# Designing a minibinder against a plasmid replication, integration and excision activator

The target is the plasmid replication, integration and excision activator from the Terrabacteria group, possibly just one domain of it.

Target sequence: MPAIFHVDQAATFSMVMFLSSAPKMQFGTQQQDTAKDGTPKWEVQVVASFTQFGRTENEILKVGVLSHTDPAKPLNGMPQPVELAGFRVGVTPAEKRTDRNGNEKIMGGTAWYQADEIRPLSGVPTSRKAAASQEG

Starting minibinder: SRRRSRREIFREFLRELLRLLRELKESGDPELYREASEVMTELMEAVIEGNFSPKRINIVMVMFEMFIAAANDPEKLEDFIEFLEEIAEDE

This is the structural model for those sequences.
Amino acid sequence: MPAIFHVDQAATFSMVMFLSSAPKMQFGTQQQDTAKDGTPKWEVQVVASFTQFGRTENEILKVGVLSHTDPAKPLNGMPQPVELAGFRVGVTPAEKRTDRNGNEKIMGGTAWYQADEIRPLSGVPTSRKAAASQEG
Amino acid sequence: SRRRSRREIFREFLRELLRLLRELKESGDPELYREASEVMTELMEAVIEGNFSPKRINIVMVMFEMFIAAANDPEKLEDFIEFLEEIAEDE
Repeated sequence: MPAIFHVDQAATFSMVMFLSSAPKMQFGTQQQDTAKDGTPKWEVQVVASFTQFGRTENEILKVGVLSHTDPAKPLNGMPQPVELAGFRVGVTPAEKRTDRNGNEKIMGGTAWYQADEIRPLSGVPTSRKAAASQEG
Repeated sequence: SRRRSRREIFREFLRELLRLLRELKESGDPELYREASEVMTELMEAVIEGNFSPKRINIVMVMFEMFIAAANDPEKLEDFIEFLEEIAEDE
């Protein structure tokens, strides 16, 4: 079982900006992938900003979300600062394998990201308020 | 599979954004703001995943801040258009 670590977003990043949401497709098909219980999988792209060694870094994170509806719906699909509710990182364990010649290889050790939902930040316009203003 | 230079890609995004935002300024049509948001998203994806310079990535981060500020404020929309015009001239 890979280890899963819950992330304190505010301690880790200075900004998390929602970019897009898309259904996560099964490889080689046009069908949305699902969890074991049938819940649809989504891939949410965010840009995360953080400071490391006195430098600001920006990275796209691909965050998996399990949801029956598009997780970007509360955001009206619009780029904006967000909170990743239940934000967590998992790591596929690294393991050594020995081939037929006795050579050792290290496999795995990759990270993946998940959240339960994507929320607008407190004080940011809600979908009702933002939608009315854009029409206006 | 056809590829343009990073500079050409960046310039094309800027031109498309300017066209949409100038039309938005004239019409006030919220659909144009939505279309611009899609272009902004594609641009951010292109510069980060395409390993563009930190300068260009930082410019796009500032563009997002100004774009969000422009949603309901015609003066901020004008400021953003002027900012984009300056960037386009420097590229």

All structures and binding effects described here come from computer modelling, not from measurement.

1. The starting design serves as the current lead, and the first mutant combines P30N and S37L in its helix 2. P30 has no stable contact, while S37 rests against target M78 and P79. The pair is predicted to weaken binding, and no reliable bound structure emerges. Leucine may crowd a spot that suits serine, though P30N could also contribute.

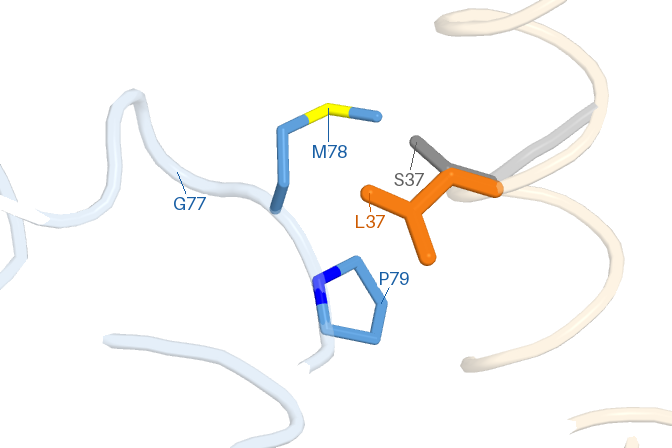
S37L overlaid near target M78 and P79, with the old side chain gray, the new one orange and target residues blue. In every panel, a dashed line is a polar contact in that particular model; the text counts only contacts that most of the models share.

2. R34H and F64W come next. R34 hydrogen-bonds to the backbone of target N76, and F64, in helix 3, lies on target M17, L19 and P79. The prediction is deleterious, with the binder's placement uncertain. Histidine may fall short of the backbone, or tryptophan may be too bulky.

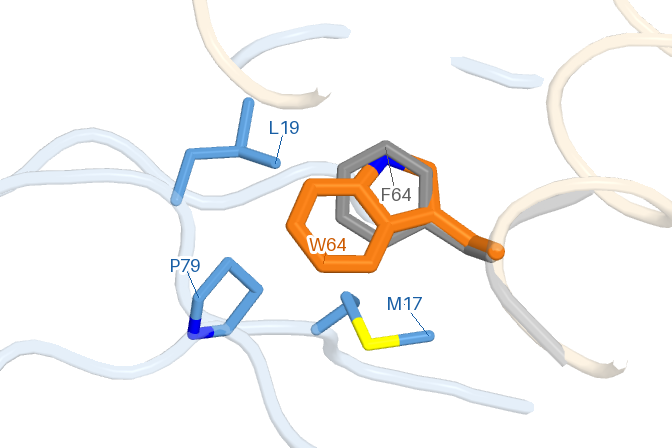
F64W overlaid near target M17, L19 and P79.

3. E45N and E49L replace two helix 2 glutamates. E45 hydrogen-bonds to target Q45 and leans on target I60, which E49 only grazes. Binding is predicted to weaken. With no dependable model of the complex, neither mutation can be singled out.

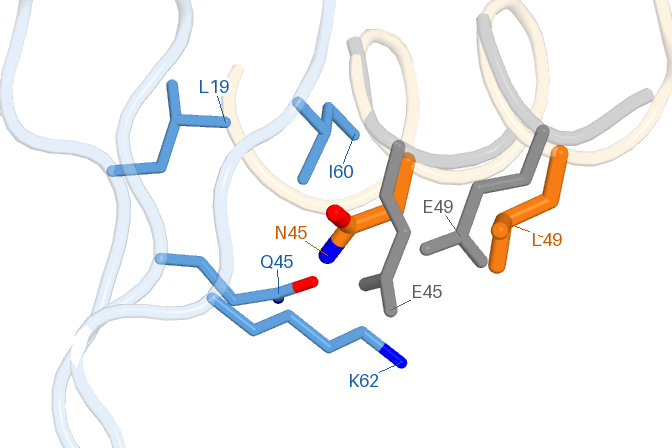
E45N and E49L overlaid near target Q45, I60 and K62.

4. I48V trims a helix 2 side chain that sits against V47 and I60 on the target's strands. This mutation is predicted to be deleterious, and the docking is uncertain. Valine is one carbon smaller and may fill this hydrophobic patch less well.

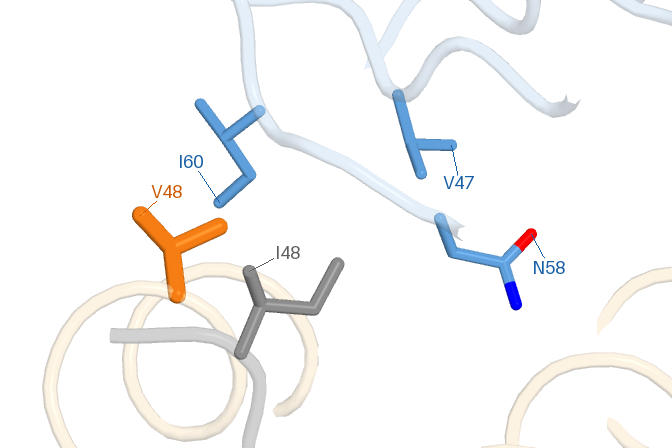
I48V overlaid near target V47, N58 and I60.

5. F64L is paired with I68M in helix 3. F64 covers target M17, L19 and P79, while I68 brushes target M17 and P79 through P81. The mutant is predicted to weaken binding. Both replacements are hydrophobic, so shape may be at issue, but there is no trustworthy structure to check.

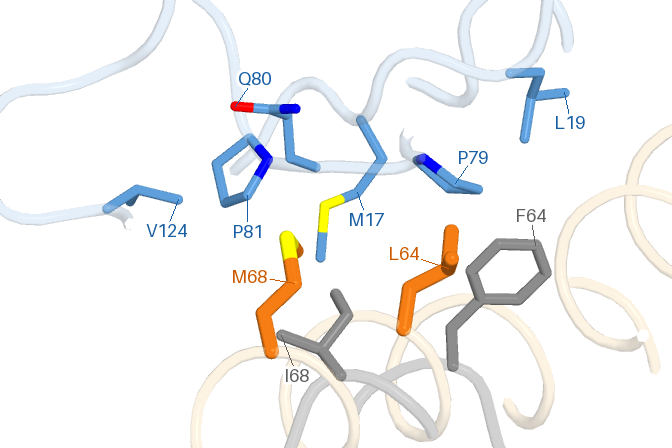
F64L and I68M near target M17, L19, P79 and P81.

6. R34V and I57G alter the residue bonded to the backbone of target N76 and a helix 3 residue resting on target N58. Together they are predicted to be deleterious, leaving the binding mode unresolved. Valine's side chain cannot hydrogen-bond, and glycine removes packing and tends to destabilize helices, so either could be responsible.

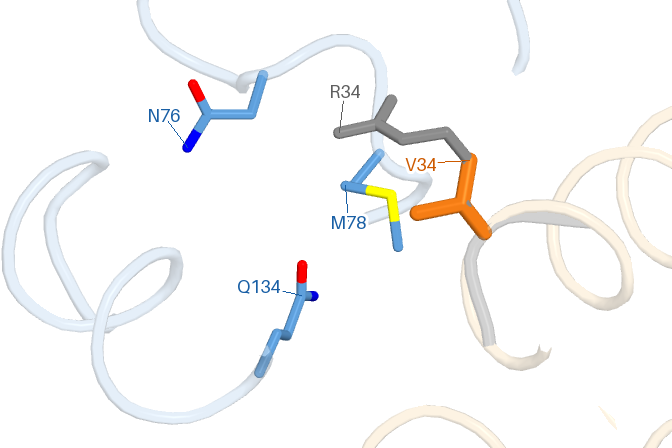
R34V overlaid near target N76 and M78.

7. M44E joins I48V in helix 2, where M44 touches target L19 and I48 touches target V47 and I60. Weaker binding is predicted, without a credible docked structure. A charge beside leucine is probably costly, but I48V is unfavorable by itself, so the share due to M44E is unknown.

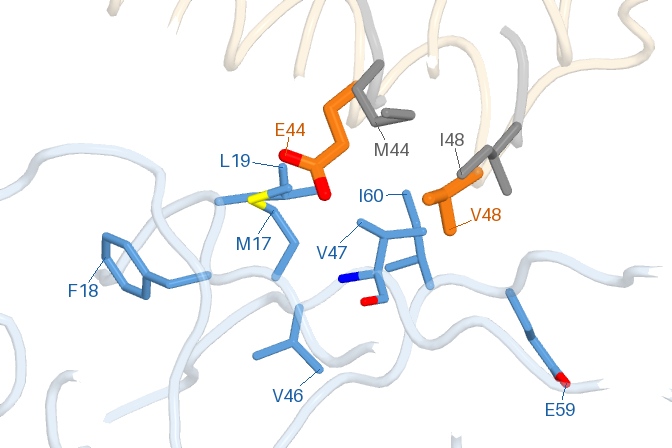
M44E and I48V overlaid near target L19, V47 and I60.

8. S37Q and I57V change residues that meet the target's M78–P79 loop and its N58, respectively. The combination is predicted to be deleterious, and its placement is unreliable. Like leucine in mutant 1, glutamine may be too large for position 37, although neither is tested alone.

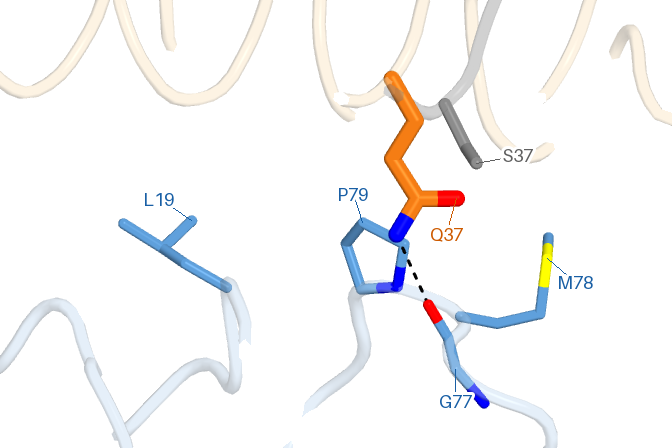
S37Q near target L19, M78 and P79.

9. F64L now appears alone, replacing the ring that lies over target M17, L19 and P79. It is predicted to weaken binding, with no convincing complex. Hydrophobicity alone seems insufficient here, and leucine's short, branched shape may fit poorly.

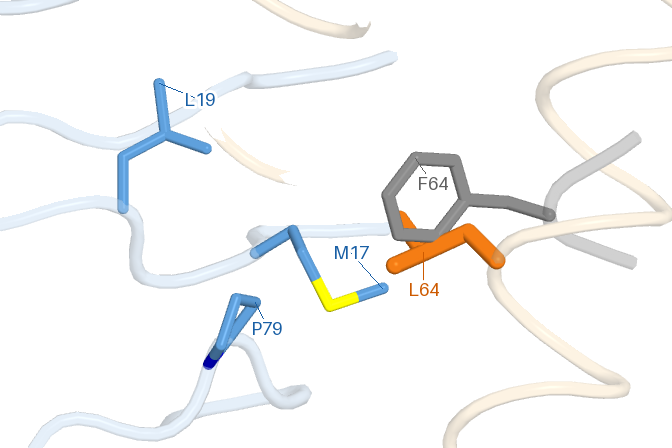
F64L near target M17, L19 and P79.

10. I48F puts an aromatic ring where isoleucine meets target V47 and I60. The predicted effect is deleterious, and the binder finds no well-defined position. Since both a smaller and a larger side chain do worse, the site probably needs a close match in shape.

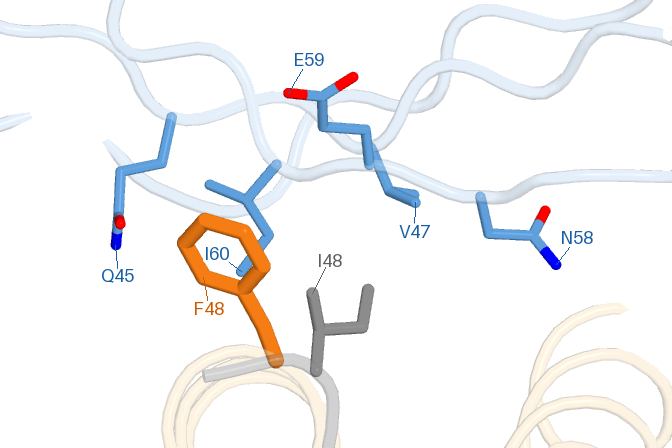
I48F overlaid near target V47, N58 and I60.

11. P30E is combined with F64M. P30 has no lasting target contact, whereas F64 touches target M17, L19 and P79. This pair is predicted to be beneficial, and the mutant becomes the current lead. E30 also lacks a steady contact, while M64 keeps target M17 and P79 but lets go of L19. Flexible, unbranched methionine may settle in better than a ring or leucine, but P30E could act through the helix itself, so the credit cannot be assigned.

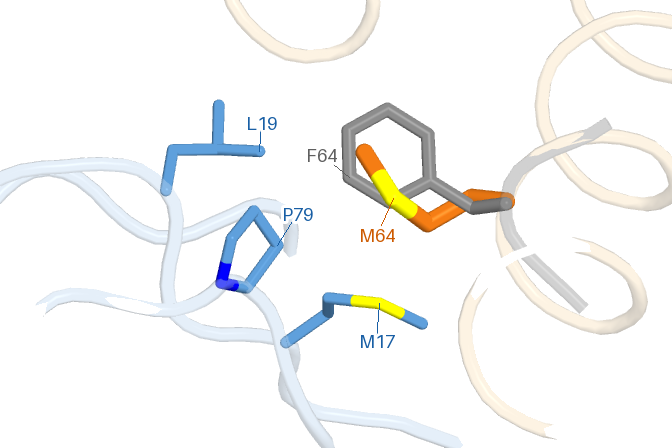
F64M near target M17, L19 and P79.

12. R34Y replaces the current lead's arginine that bonds to the backbone of target N76. It is predicted to weaken binding greatly, and no reliable arrangement is found. Tyrosine's rigid ring probably cannot reproduce the reach and bonding geometry of arginine.

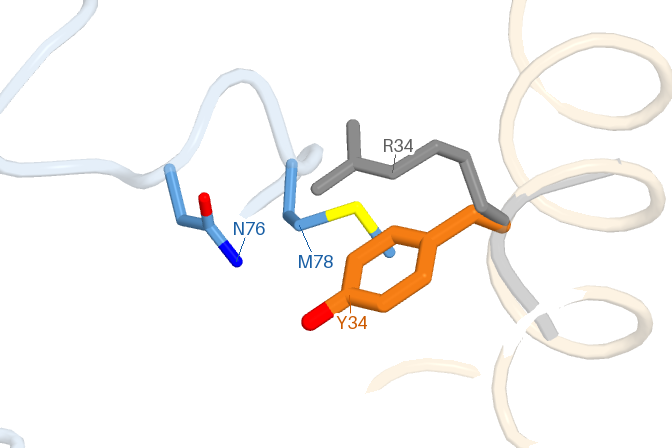
R34Y overlaid near target N76 and M78.

13. M44R comes with E65L. In the current lead, M44 nestles against target L19 and V47, while E65, in helix 3, has no regular partner on the target. The prediction is strongly deleterious, with an uncertain binding mode. As in mutant 7, a charge may be unwelcome on this nonpolar patch, though a second mutation again clouds the interpretation.

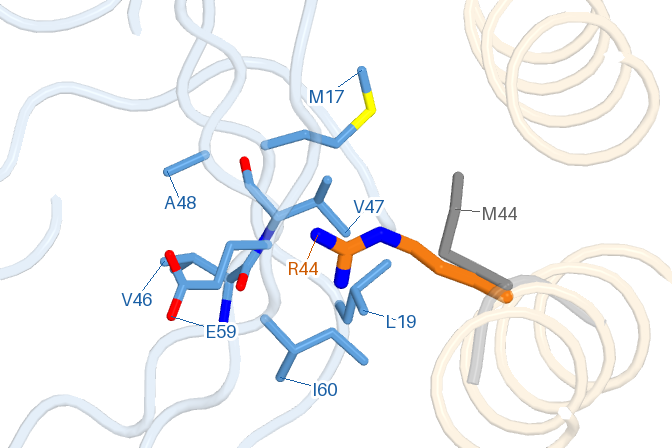
M44R overlaid near target L19, V47 and I60.

14. E45I replaces the glutamate that hydrogen-bonds to target Q45. Binding is predicted to strengthen greatly, so this mutant, which retains P30E and F64M, becomes the current lead. I45 makes only light contact with target L19, Q45 and I60, too little to explain such a gain. Removing a charge beside hydrophobic residues may help. Asparagine, tried with E49L, also removes that charge, so isoleucine's nonpolar character may matter too.

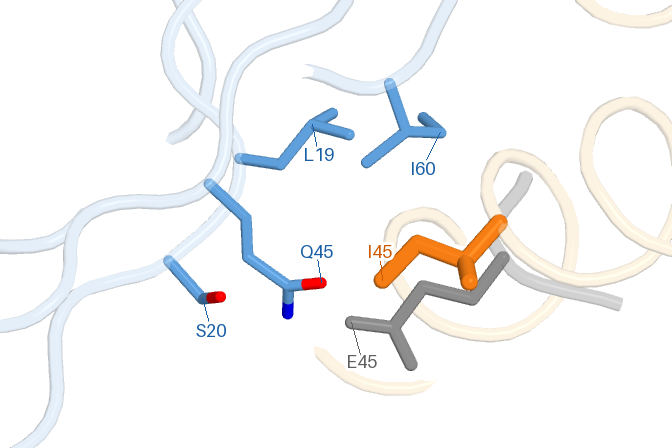
E45I near target L19, Q45 and I60.

15. R34Y is tried on this new background, where R34 still bonds to the backbone of target N76. The mutation is predicted to be deleterious, though less so than in mutant 12. Y34 lies against target M78, and that packing apparently does not make up for the lost hydrogen bond.

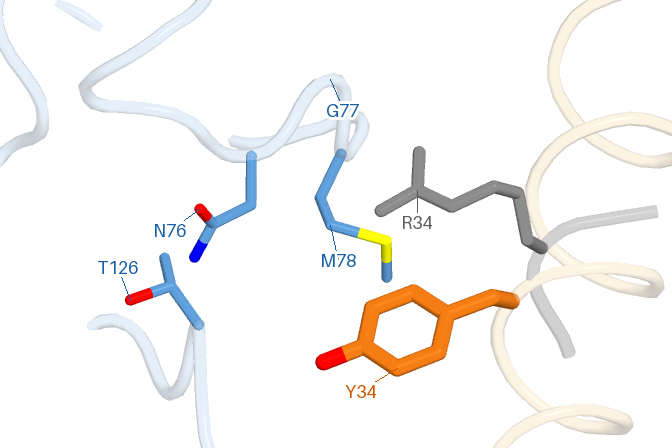
R34Y near target N76 and M78.

16. P54S and I68Y both fall in helix 3. P54 has no persistent contact, and I68 now rests on target M17. A large loss of binding is predicted. S54 gains no stable contact, Y68 moves to target Q80 and P81, and the binder shifts. Binder N58 gains a hydrogen bond to target N58, while binder T41 loses one to the backbone of target L19. The bulky ring may be pushing the helices out of place.

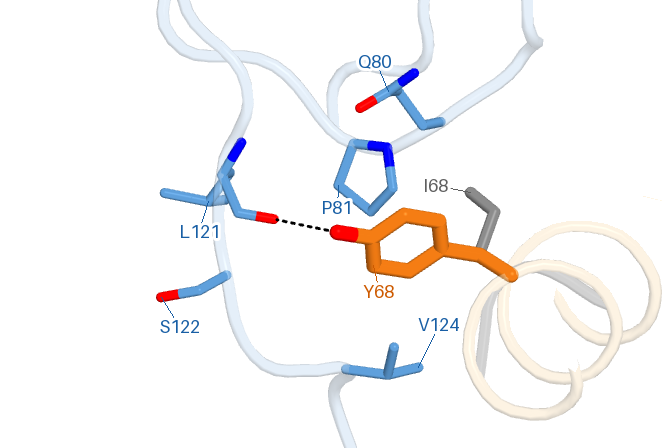
I68Y near target Q80, P81 and V124, with the earlier binder overlaid on the mutant's position.

17. R34Y and P54S together change the partner of target N76 and a proline with no steady contact. The mutant is predicted to weaken binding. Y34 again settles on target M78, and S54 finds no lasting partner. The resemblance to mutant 15 suggests that P54S matters little.

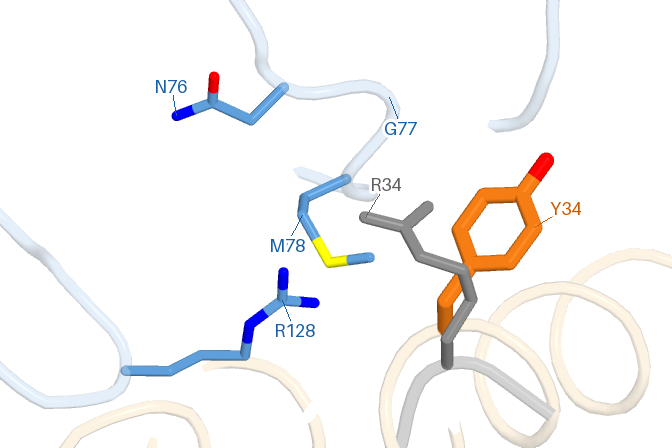
R34Y near target N76, M78 and R128.

18. R34Y is paired with I68Y, replacing the residues that engage target N76 and M17. The pair is predicted to be strongly deleterious. Y34 hydrogen-bonds to target N76 and R128 and lies against them and M78. Y68 touches target Q80, V124 and T126 and bonds to the V124 backbone. These new contacts do not explain the result, but they suggest that a busier interface need not fit better.

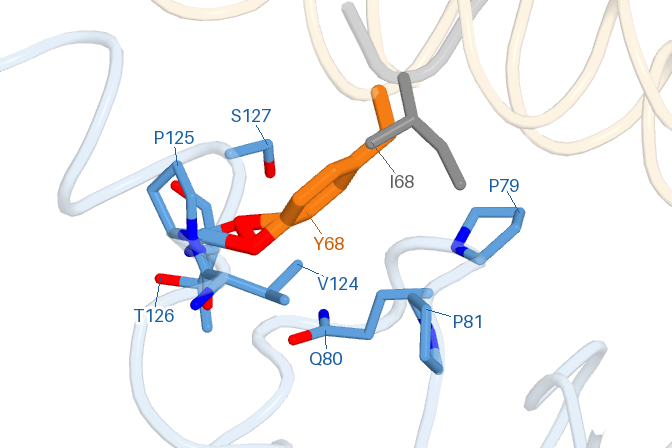
I68Y near target Q80, V124 and T126.

19. I68Y alone replaces the isoleucine resting on target M17. It is predicted to weaken binding sharply. Y68 leaves M17 for target Q80, P81 and V124, probably because the ring cannot fit where isoleucine does. This mutation could account for most of the loss in mutants 16 and 18.

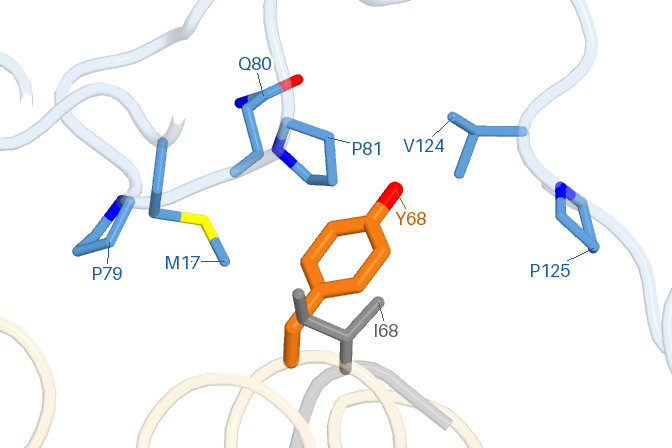
I68Y near target M17, Q80, P81 and V124.

The best design overall is mutant 14, carrying P30E, E45I and F64M. Its interface is modelled with confidence, and it is predicted to bind far more strongly than the starting design.

Final sequence: SRRRSRREIFREFLRELLRLLRELKESGDEELYREASEVMTELMIAVIEGNFSPKRINIVMVMMEMFIAAANDPEKLEDFIEFLEEIAEDE

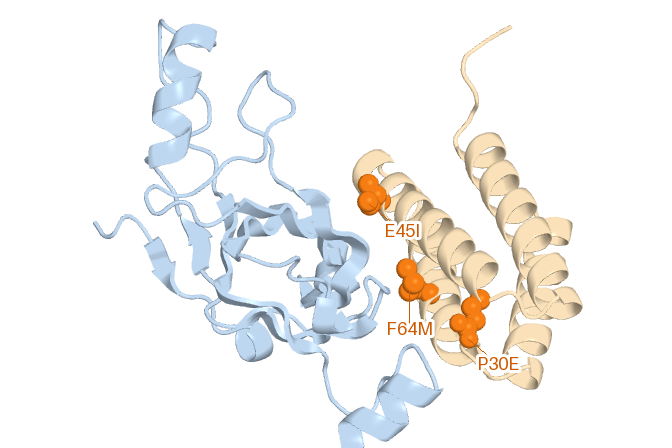
The final complex, with the target pale blue, the binder pale orange and the side chains that differ from the start as orange spheres.

For this target, the predictions favor well-fitted nonpolar side chains from binder helices 2 and 3. M44 covers target L19 and V47, I48 covers target V47 and N58 through I60, and M64 and I68 meet target M17, with M64 also reaching P79. Isoleucine at binder position 45 gives the clearest gain, while methionine at 64 is supported only together with P30E.

Around this core, the predictions favor keeping R34 for its bond to the backbone of target N76, and probably a small residue at 37 against target M78 and P79. Binder T41 bonds to the backbone of target L19, and binder Y33, I57 and N72 rest on target M78, N58 and R128, respectively, though none of these positions is tested alone.

The predictions argue against tyrosine at binder positions 34 and 68, valine or phenylalanine at 48, and leucine at 64. Charges at 44 and larger side chains at 37 also look unfavorable, on the weaker evidence of paired mutations.